The target is an AraC family transcriptional regulator from Comamonadaceae.

Target sequence: MAFLEDGSWSPEDARQFYELIGTGSAETDLVMMIESKGSPVEGELERVFDDGKARLNIGGYYWSVQVPESSAQNQVVPNNLVVARRSDAATATLASLLRAQEKDLKVIISAFKAGGDPQSPEAQSTFEISLENARICRLVLNSGGHWGVPSELVSISYRTVKIKSAPQKTSGARGAVRECQFTRV

Starting binder sequence: SNFTEKELDDLNLMLLVLTLLMVAILEENGYSDEEIQALRDKYSNYEVEDIKEIIAEGEKELDELFEKFQ

Structure prediction before any mutation:
């Protein structure tokens, strides 16, 4: 049984993601920057970021990498990344990027402390996932029943994914960044 | 509604994922388009005040489907 036919999720991945949404933290805002040919996709988030690039609100994401037990060559398999979010002004732009199969997108997903001073060290992201040569390969929309609060799943394929993590020091400042990269064929 | 915007967004995403999981199981096991549409209609026909109750019902139904088709 395949949950998303593009191979982004197994049913178990979807079940795990489902359980994590229910435990989401009100103290952290997840945001996503998507850039096409140097131009970030604009949505409804009004927060100003240090690089001057617009971001989209997201409710969560799921990403995995594995070495299948059946692989005789111990091949590392990074999977597509799936973003879950409320549909907003950016949705038509995301659909247009999918329709055009724009394949050189840059995507950065980061977390910021909700309600914090944007100038303080505590506002810095301690965890970041970035995608290079990315492409939107699936968009699932749902109206959310009779009262109609739409939501969407966005599947993103890529050539390169980078994971950055840093410890948060007791001062609240971010420590040294550690990075790992995976590249797909 | 009595929910914050973030709470409602999270609940809507949970219901979306639940519905898609159940549809996938039904499709793989040869259910008709009418049966699948009835399931979609069930999980889209509720008042906002009842969203947690409909989610709980969906969780139970999903568990039953996993048990049935393991």
């Amino acid at each position: 049984m395949a949950f998303l036919e593009d191979g982004s999720w197994s049913p178990e991945d979807a079940r795990q993601f489902y359980e994590l949404i229910g435990t989401g933290s009100a103290e952290t805002d997840l945001v996503m920057m998507i850039e096409s040919k140097g131009s970030p996709v604009e949505g409804e988030l009004e927060r100003v970021f240090d690089d001057g690039k617009a971001r989209l609100n997201i409710g969560g994401y799921y990403w995995s990498v594995q070495v299948p037990e059946s692989s005789a060559q111990n091949q590392v398999v990074p999977n597509n990344l799936v973003v879950a979010r409320r549909s907003d002004a950016a949705t038509a732009t995301l659909a247009s990027l999918l329709r055009a199969q724009e394949k050189d997108l840059k995507v950065i997903i980061s977390a910021f402390k909700a309600g914090g001073d944007p100038q303080s060290p505590e506002a810095q992201s301690t965890f970041e996932i970035s995608l290079e040569n990315a492409r939107i390969c699936r968009l699932v929309l749902n109206s959310g029943g009779h009262w109609g609060v739409p939501s969407e799943l966005v599947s993103i394929s890529y050539r390169t994914v980078k994971i950055k993590s840093a410890p948060q020091k007791t001062s609240g400042a971010r420590g040294a960044v550690r990075e790992c990269q995976f590249t797909r064929v | 509604s009595n929910f914050t915007e973030k709470e409602l967004d999270d609940l809507n995403l949970m219901l979306l994922v639940l519905t898609l999981l159940m549809v996938a199981i039904l499709e793989e096991n040869g259910y008709s388009d009418e049966e699948i549409q009835a399931l979609r209609d069930k999980y889209s026909n509720y008042e906002v005040e009842d969203i947690k109750e409909i989610i709980a019902e969906g969780e139970k139904e999903l568990d039953e489907l996993f048990e049935k088709f393991q």

All structures and outcomes here are computed predictions, and none has been measured in the laboratory.

## Round 1

The first swaps are p.Asn45Thr + p.Asp63Glu. Binder loop residue Asn45 has no stable partner, while Asp63 in helix 3 forms a salt bridge with target Arg15. Predicted effect on binding: unfavorable. The variant cannot be placed reliably, so contacts offer no explanation. The starting design remains the baseline.

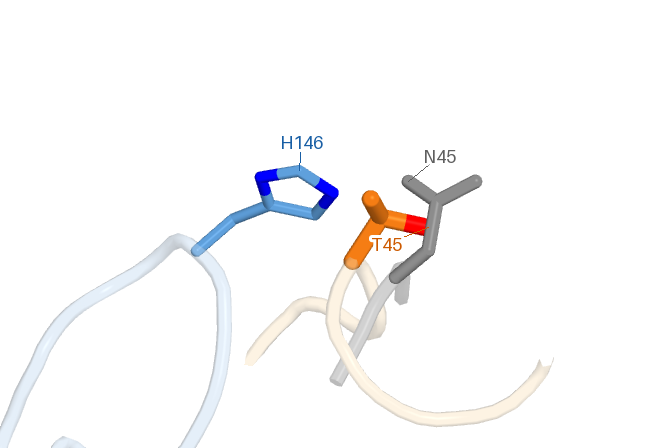
Swap p.Asn45Thr near target His146, overlaid on the baseline pose, with the old side chain gray, the new one orange and target residues blue. Here and below, any dashes link polar atoms that lie close in one sampled model; a bond that most other predictions lack is treated as absent in the text.

## Round 2

In p.Ser44His + p.Ile51Leu, the original helix 2 serine grazes target Gly145 and His146, and the helix 3 isoleucine rests against target Trp147. The variant is predicted to bind less strongly than the baseline. Its placement is uncertain, and neither swap can be singled out.

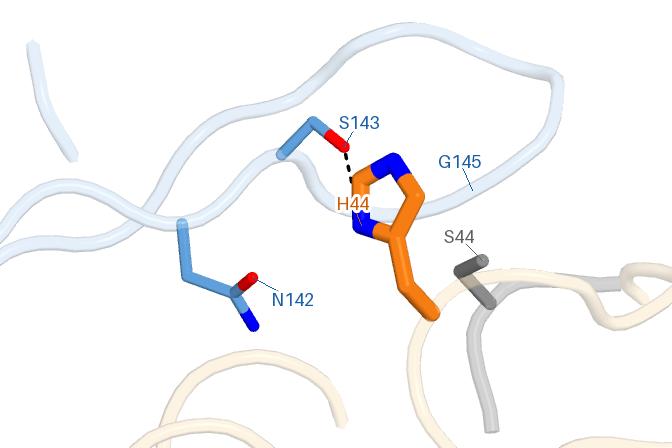
Swap p.Ser44His with target Asn142, Ser143 and Gly145.

## Round 3

The pair p.Leu18Lys + p.Phe66Arg replaces a helix 1 leucine lying against target Tyr18 and a helix 3 phenylalanine brushing target Met1 and Arg15. Computed consequence: weakened binding. No dependable pose emerges, though positive charges may be poor substitutes for these nonpolar contacts.

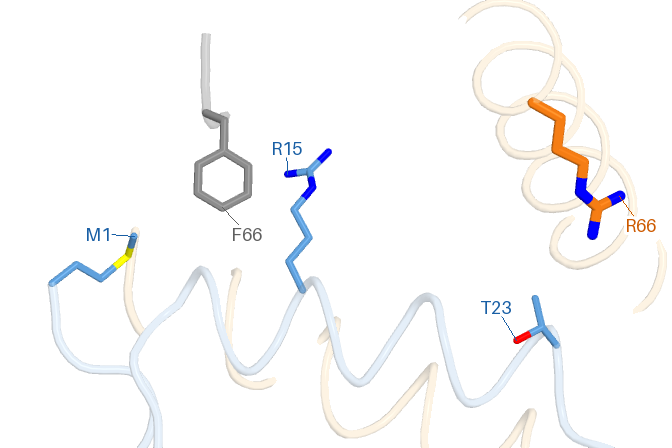
Swap p.Phe66Arg, overlaid on the baseline pose, with target Met1, Arg15 and Thr23.

## Round 4

Next comes p.Val17Tyr + p.Asn45Tyr. Binder Val17 in helix 1 nestles among target Ala14, Phe17 and Tyr18; binder Asn45 makes no lasting contact. The swaps leave a weaker predicted binder with no trustworthy pose. Tyrosine may be too large for the space valine fills.

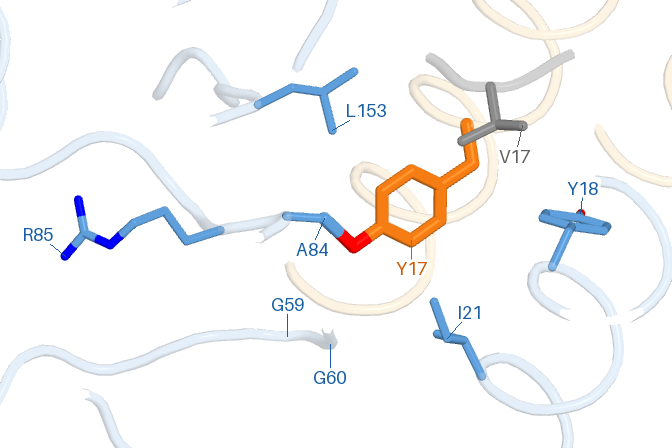
Swap p.Val17Tyr with target residues including Tyr18, Ile21, Ala84 and Arg85.

## Round 5

In p.Tyr46Met + p.Asp63Gln, the loop tyrosine being replaced touches target Gly145 and Trp147, and the aspartate pairs with target Arg15. The combination appears detrimental to modelled binding. The pose is unresolved, but losing either an aromatic ring or a salt-bridging charge could contribute.

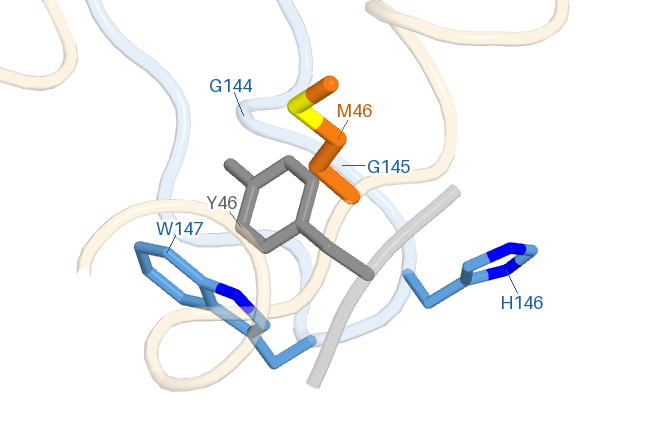
Swap p.Tyr46Met, overlaid on the baseline pose, with target Gly144 through Trp147.

## Round 6

Both swaps in p.Glu5Asp + p.Leu16Thr fall in helix 1. Binder Glu5 forms a salt bridge with target Arg86, and binder Leu16 covers target Asn142, Glu152 and Leu153. Expected effect on binding: unfavorable. Without a reliable pose, one can only suggest that the shorter side chains reach their partners poorly.

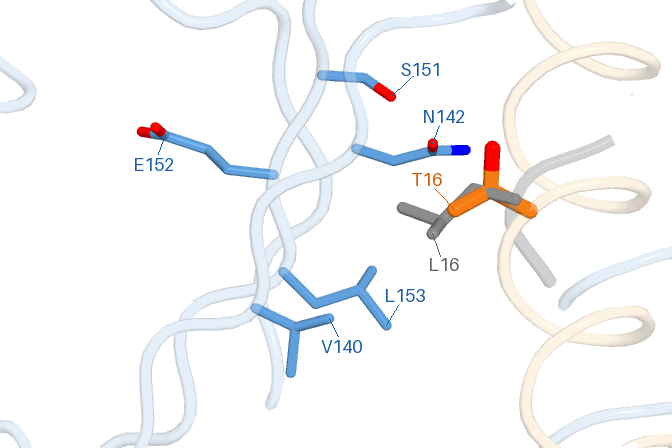
Swap p.Leu16Thr, overlaid on the baseline pose, with target residues including Asn142, Glu152 and Leu153.

## Round 7

The pair p.Asp10Arg + p.Glu28Gln also alters helix 1. Binder Asp10 touches target Ile21, and binder Glu28 hydrogen-bonds to the backbone of target Met1. In the model, the variant seems to bind far more strongly than the baseline, and both swaps are carried forward.

Binder Arg10 still meets target Ile21, while binder Gln28 and Ile25 release target Met1. Binder Lys6 gains a salt bridge with target Asp29 and hydrogen bonds to the target backbone at Ala26 and Thr28. Less negative charge near target Asp29 may help, although neither swap is tested alone.

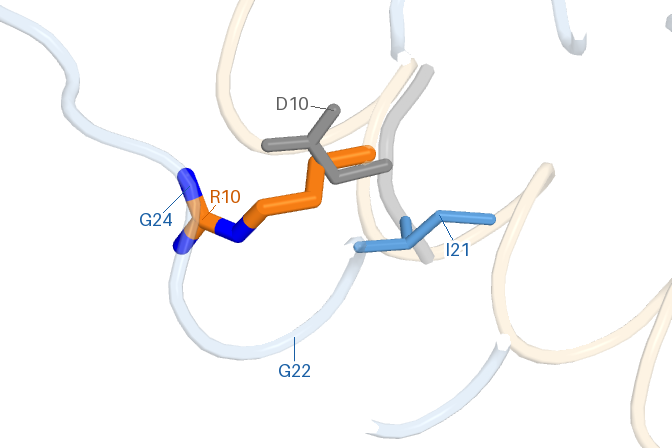
Swap p.Asp10Arg with target Ile21, Gly22 and Gly24.

## Round 8

The swaps p.Glu27His + p.Asn45Leu replace two residues that now form hydrogen bonds: binder Glu27 in helix 1 with the target Met1 backbone, and binder Asn45 with target His146. Predicted consequence: greatly weakened binding. The variant has no credible placement; leucine's inability to form a side-chain hydrogen bond is unlikely to explain so much alone.

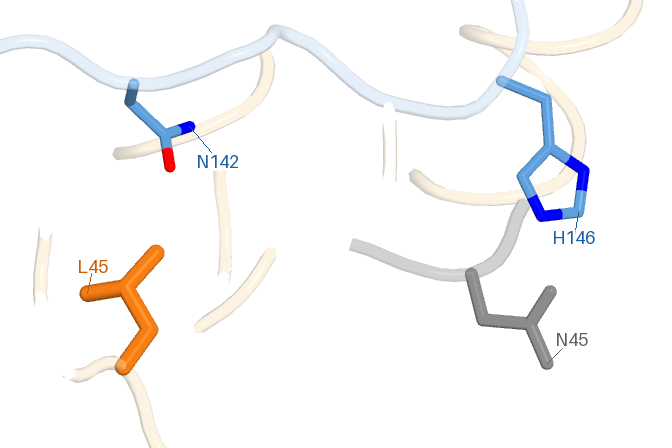
Swap p.Asn45Leu, overlaid on the baseline pose, with target Asn142 and His146.

## Round 9

In p.Leu20Tyr + p.Ser44Asn, the original helix 1 leucine sits against target Phe3, Val140 and Leu153, while the serine skims target Gly145 and His146. The swaps leave a weaker binder in the prediction. The tyrosine keeps leucine's partners and hydrogen-bonds to target Arg138, and the asparagine bonds to target Asn142. Binder Asn12 loses target Trp147, but the contacts do not clearly explain the decline.

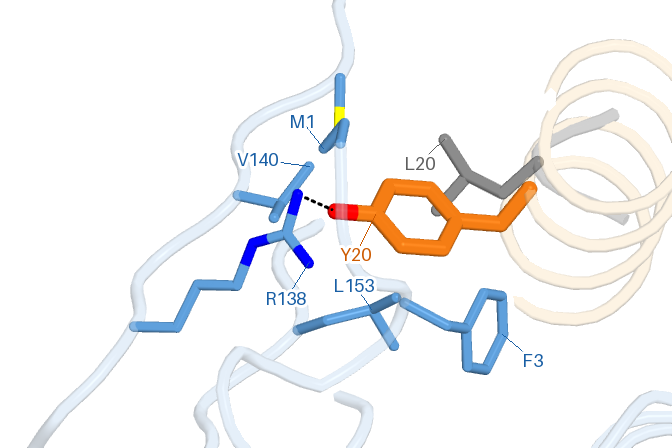
Swap p.Leu20Tyr with target Met1, Phe3, Arg138, Val140 and Leu153.

## Round 10

The pair p.Leu20Trp + p.Glu47Leu changes the same leucine on that nonpolar patch, along with a loop glutamate hydrogen-bonded to target His146. It appears inconsequential for predicted binding and is not kept. The tryptophan contacts target Phe3, Val82 and Leu153, and the new leucine leans on target His146. Added packing at target Phe3 and Pro11 may offset losses around target Trp147.

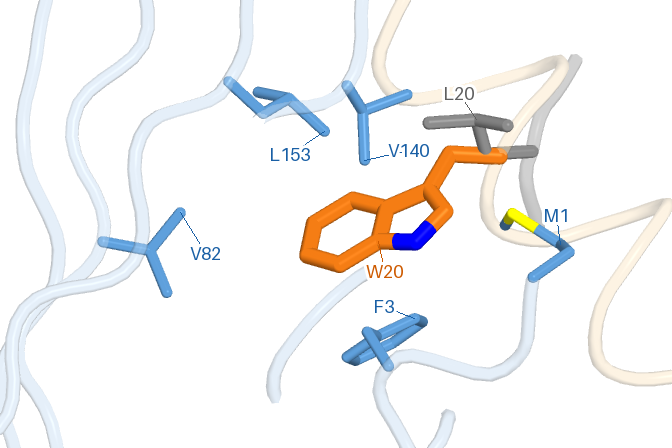
Swap p.Leu20Trp with target Met1, Phe3, Val82, Val140 and Leu153.

## Round 11

In p.Ser44His + p.Asn45Ser, the outgoing serine lightly touches target Gly145 and His146, and the asparagine hydrogen-bonds to the latter. Computed effect on binding: essentially none, so the baseline stands. Binder His44 bonds to target Asn142, perhaps compensating for the hydrogen bonds to target His146 lost at binder positions 45 and 46.

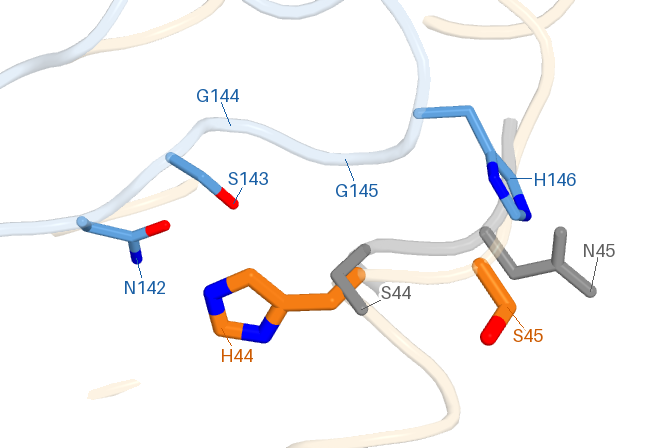
Swaps p.Ser44His + p.Asn45Ser with target Asn142 through His146.

## Round 12

Next is p.Leu8His + p.Leu16Val, in helix 1. Binder Leu8 touches target Trp147, and binder Leu16 spans target Asn142, Ser151, Glu152 and Leu153. The variant is expected to bind far less strongly than the baseline. The histidine only grazes target Trp147, and the valine loses target Glu152 and Leu153. Reduced packing, with loss of binder Tyr46's backbone bond to target His146, probably outweighs new hydrogen bonds from binder Asn12.

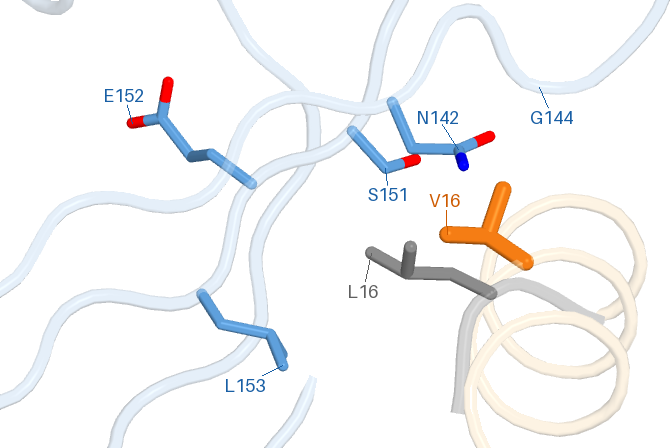
Swap p.Leu16Val with target residues including Asn142, Ser151, Glu152 and Leu153.

## Round 13

The helix 1 pair p.Leu20Glu + p.Ala24Met replaces the leucine against target Phe3, Val140 and Leu153 and an alanine that scarcely reaches target Met1. Modelled consequence: greatly strengthened binding. Both swaps join the baseline.

Binder Glu20 retains target Val140 and Leu153, while binder Met24 reaches target Leu4, Ser10 and Pro11. Some packing at target Trp147 disappears. Methionine plausibly fills space that alanine leaves empty, and glutamate may suit nearby target Arg138, but their contributions cannot be separated.

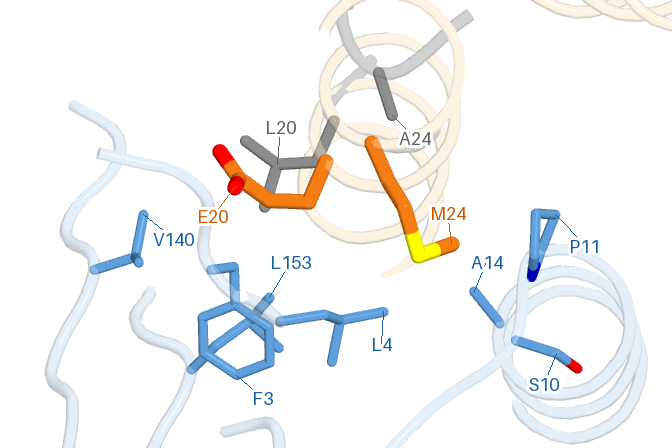
Swaps p.Leu20Glu + p.Ala24Met with target residues including Leu4, Ser10, Pro11, Val140 and Leu153.

## Round 14

In p.Leu16Phe + p.Tyr46Gly, the original leucine covers target Asn142 and Ser151 through Leu153. The tyrosine lies along target Gly144 and Gly145, hydrogen-bonding to the backbone there and at His146. The swaps leave a weaker predicted binder. Phenylalanine adds target Val140, which binder Glu20 loses, and glycine hardly contacts the target loop. Removing the ring at binder position 46 may loosen that loop contact, or the bulkier Phe16 may crowd its neighbours.

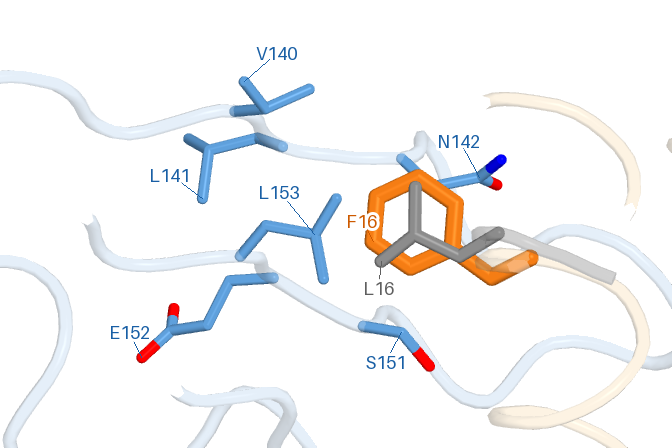
Swap p.Leu16Phe with target Val140 through Asn142 and Ser151 through Leu153.

## Round 15

The pair p.Gln28Ser + p.Glu59Ile replaces a glutamine now resting on target Pro11 and a helix 3 glutamate hydrogen-bonded to target Tyr18. It appears highly detrimental to computed binding. Serine merely brushes target Met1, and isoleucine touches target Tyr18 without the hydrogen bond. Either the lost proline contact or the lost polar partner for tyrosine could be responsible.

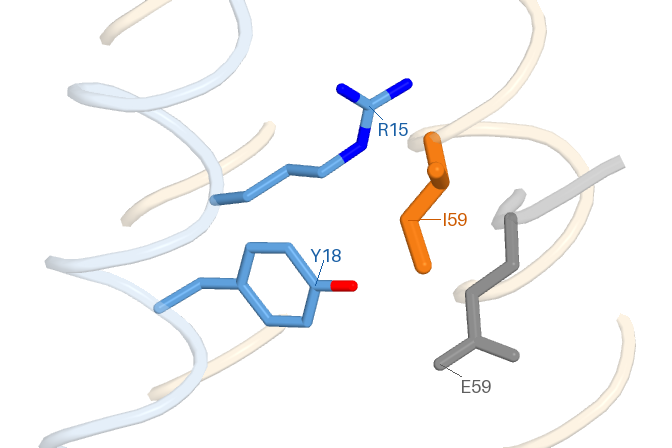
Swap p.Glu59Ile with target Arg15 and Tyr18.

## Round 16

The swaps p.Leu16Lys + p.Glu20Met face the target's strands, where the leucine covers Asn142 and Ser151 through Leu153, and the glutamate touches Val140 and Leu153. Predicted effect on binding: strongly unfavorable. Lysine hydrogen-bonds to the target backbone at Gly144 and Val149, and methionine adds target Asn142. The binder shifts, and its Glu5 loses the salt bridge with target Arg86. A charge in leucine's place may unsettle the whole helix.

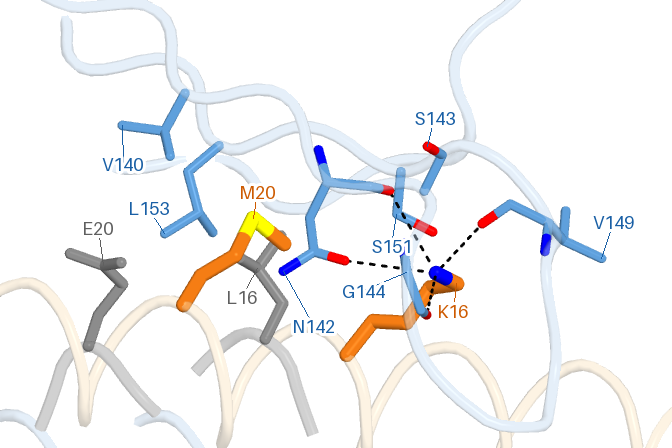
Swaps p.Leu16Lys + p.Glu20Met with target residues including Val140, Asn142, Gly144 and Val149.

## Round 17

In p.Leu21Ala + p.Tyr46Phe, the outgoing helix 1 leucine contacts target Pro11, Ala14 and Arg15, and the tyrosine lies along and hydrogen-bonds to the target's Gly144 loop. The modelled variant seems to bind more strongly than the baseline, and both swaps are kept.

Alanine makes only faint contact, but binder Val17, Ile55 and Leu62 gain target Ala14, Tyr18 and Arg15, respectively. Phenylalanine gives up the hydrogen bonds to target Gly144 and Gly145, yet preserves the packing and the backbone bond to target His146. The smaller alanine may let the helices settle closer, and the hydroxyl looks dispensable.

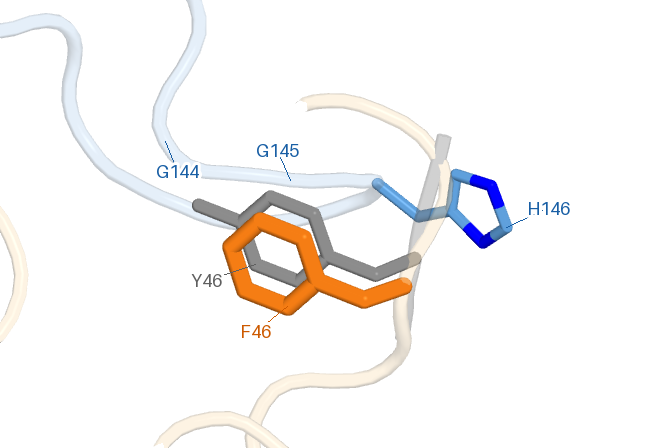
Swap p.Tyr46Phe with target Gly144, Gly145 and His146.

## Round 18

The pair p.Glu20Gly + p.Ala21Glu moves a charge along helix 1. Binder Glu20 now forms a salt bridge with target Arg138 while touching Val140 and Leu153; binder Ala21 skims target Pro11, Ala14 and Arg15. Expected consequence: greatly weakened binding. No reliable pose results. Glycine removes the bridging side chain and may destabilize the helix, while glutamate may fit poorly in alanine's place.

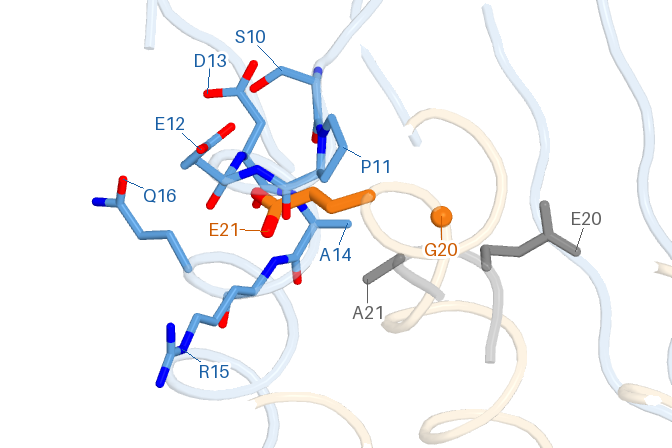
Swaps p.Glu20Gly + p.Ala21Glu, overlaid on the baseline pose, with target Ser10 through Gln16.

## The resulting design

The best design comes from round 17 and is predicted to bind far better than the start. It carries p.Asp10Arg + p.Leu20Glu + p.Leu21Ala + p.Ala24Met + p.Glu28Gln + p.Tyr46Phe.

Final binder sequence: SNFTEKELDRLNLMLLVLTEAMVMILEQNGYSDEEIQALRDKYSNFEVEDIKEIIAEGEKELDELFEKFQ

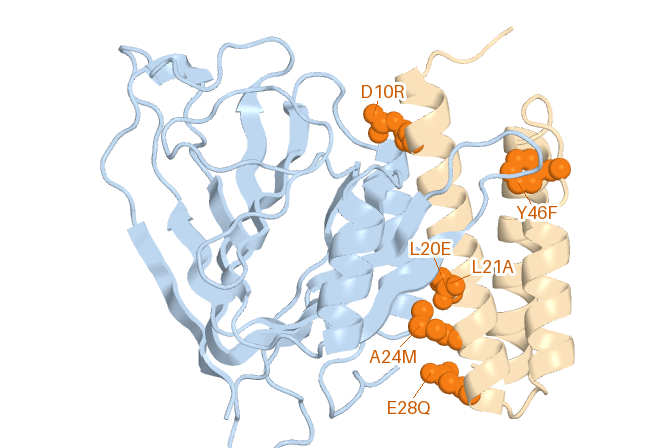
The final complex, with the target pale blue, the binder pale orange and side chains that differ from the start as orange spheres.

Because every swap is paired, preferences at single positions are inferences. The predictions favor a nonpolar face on binder helix 1, built from Leu13, Met14, Leu16, Val17 and Leu18, with a small residue at 21 and methionine at 24 reaching target Pro11. They favor complementary charges around it: binder Glu5 and Asp9 with target Arg86, binder Lys6 with target Asp29, binder Glu20 with target Arg138, and binder Asp63 with target Arg15. The favored binder also has arginine at 10, glutamine at 28, an aromatic ring at 46 against the target's glycine loop, and a hydrogen-bonding residue at 59 for target Tyr18.

The predictions argue against replacing binder Leu16, whether with smaller, bulkier or charged residues. They also disfavor variants with a large ring at 17, charge at 18 or 21, or glycine at 20 or 46, and those that gain hydrogen bonds at the expense of central packing.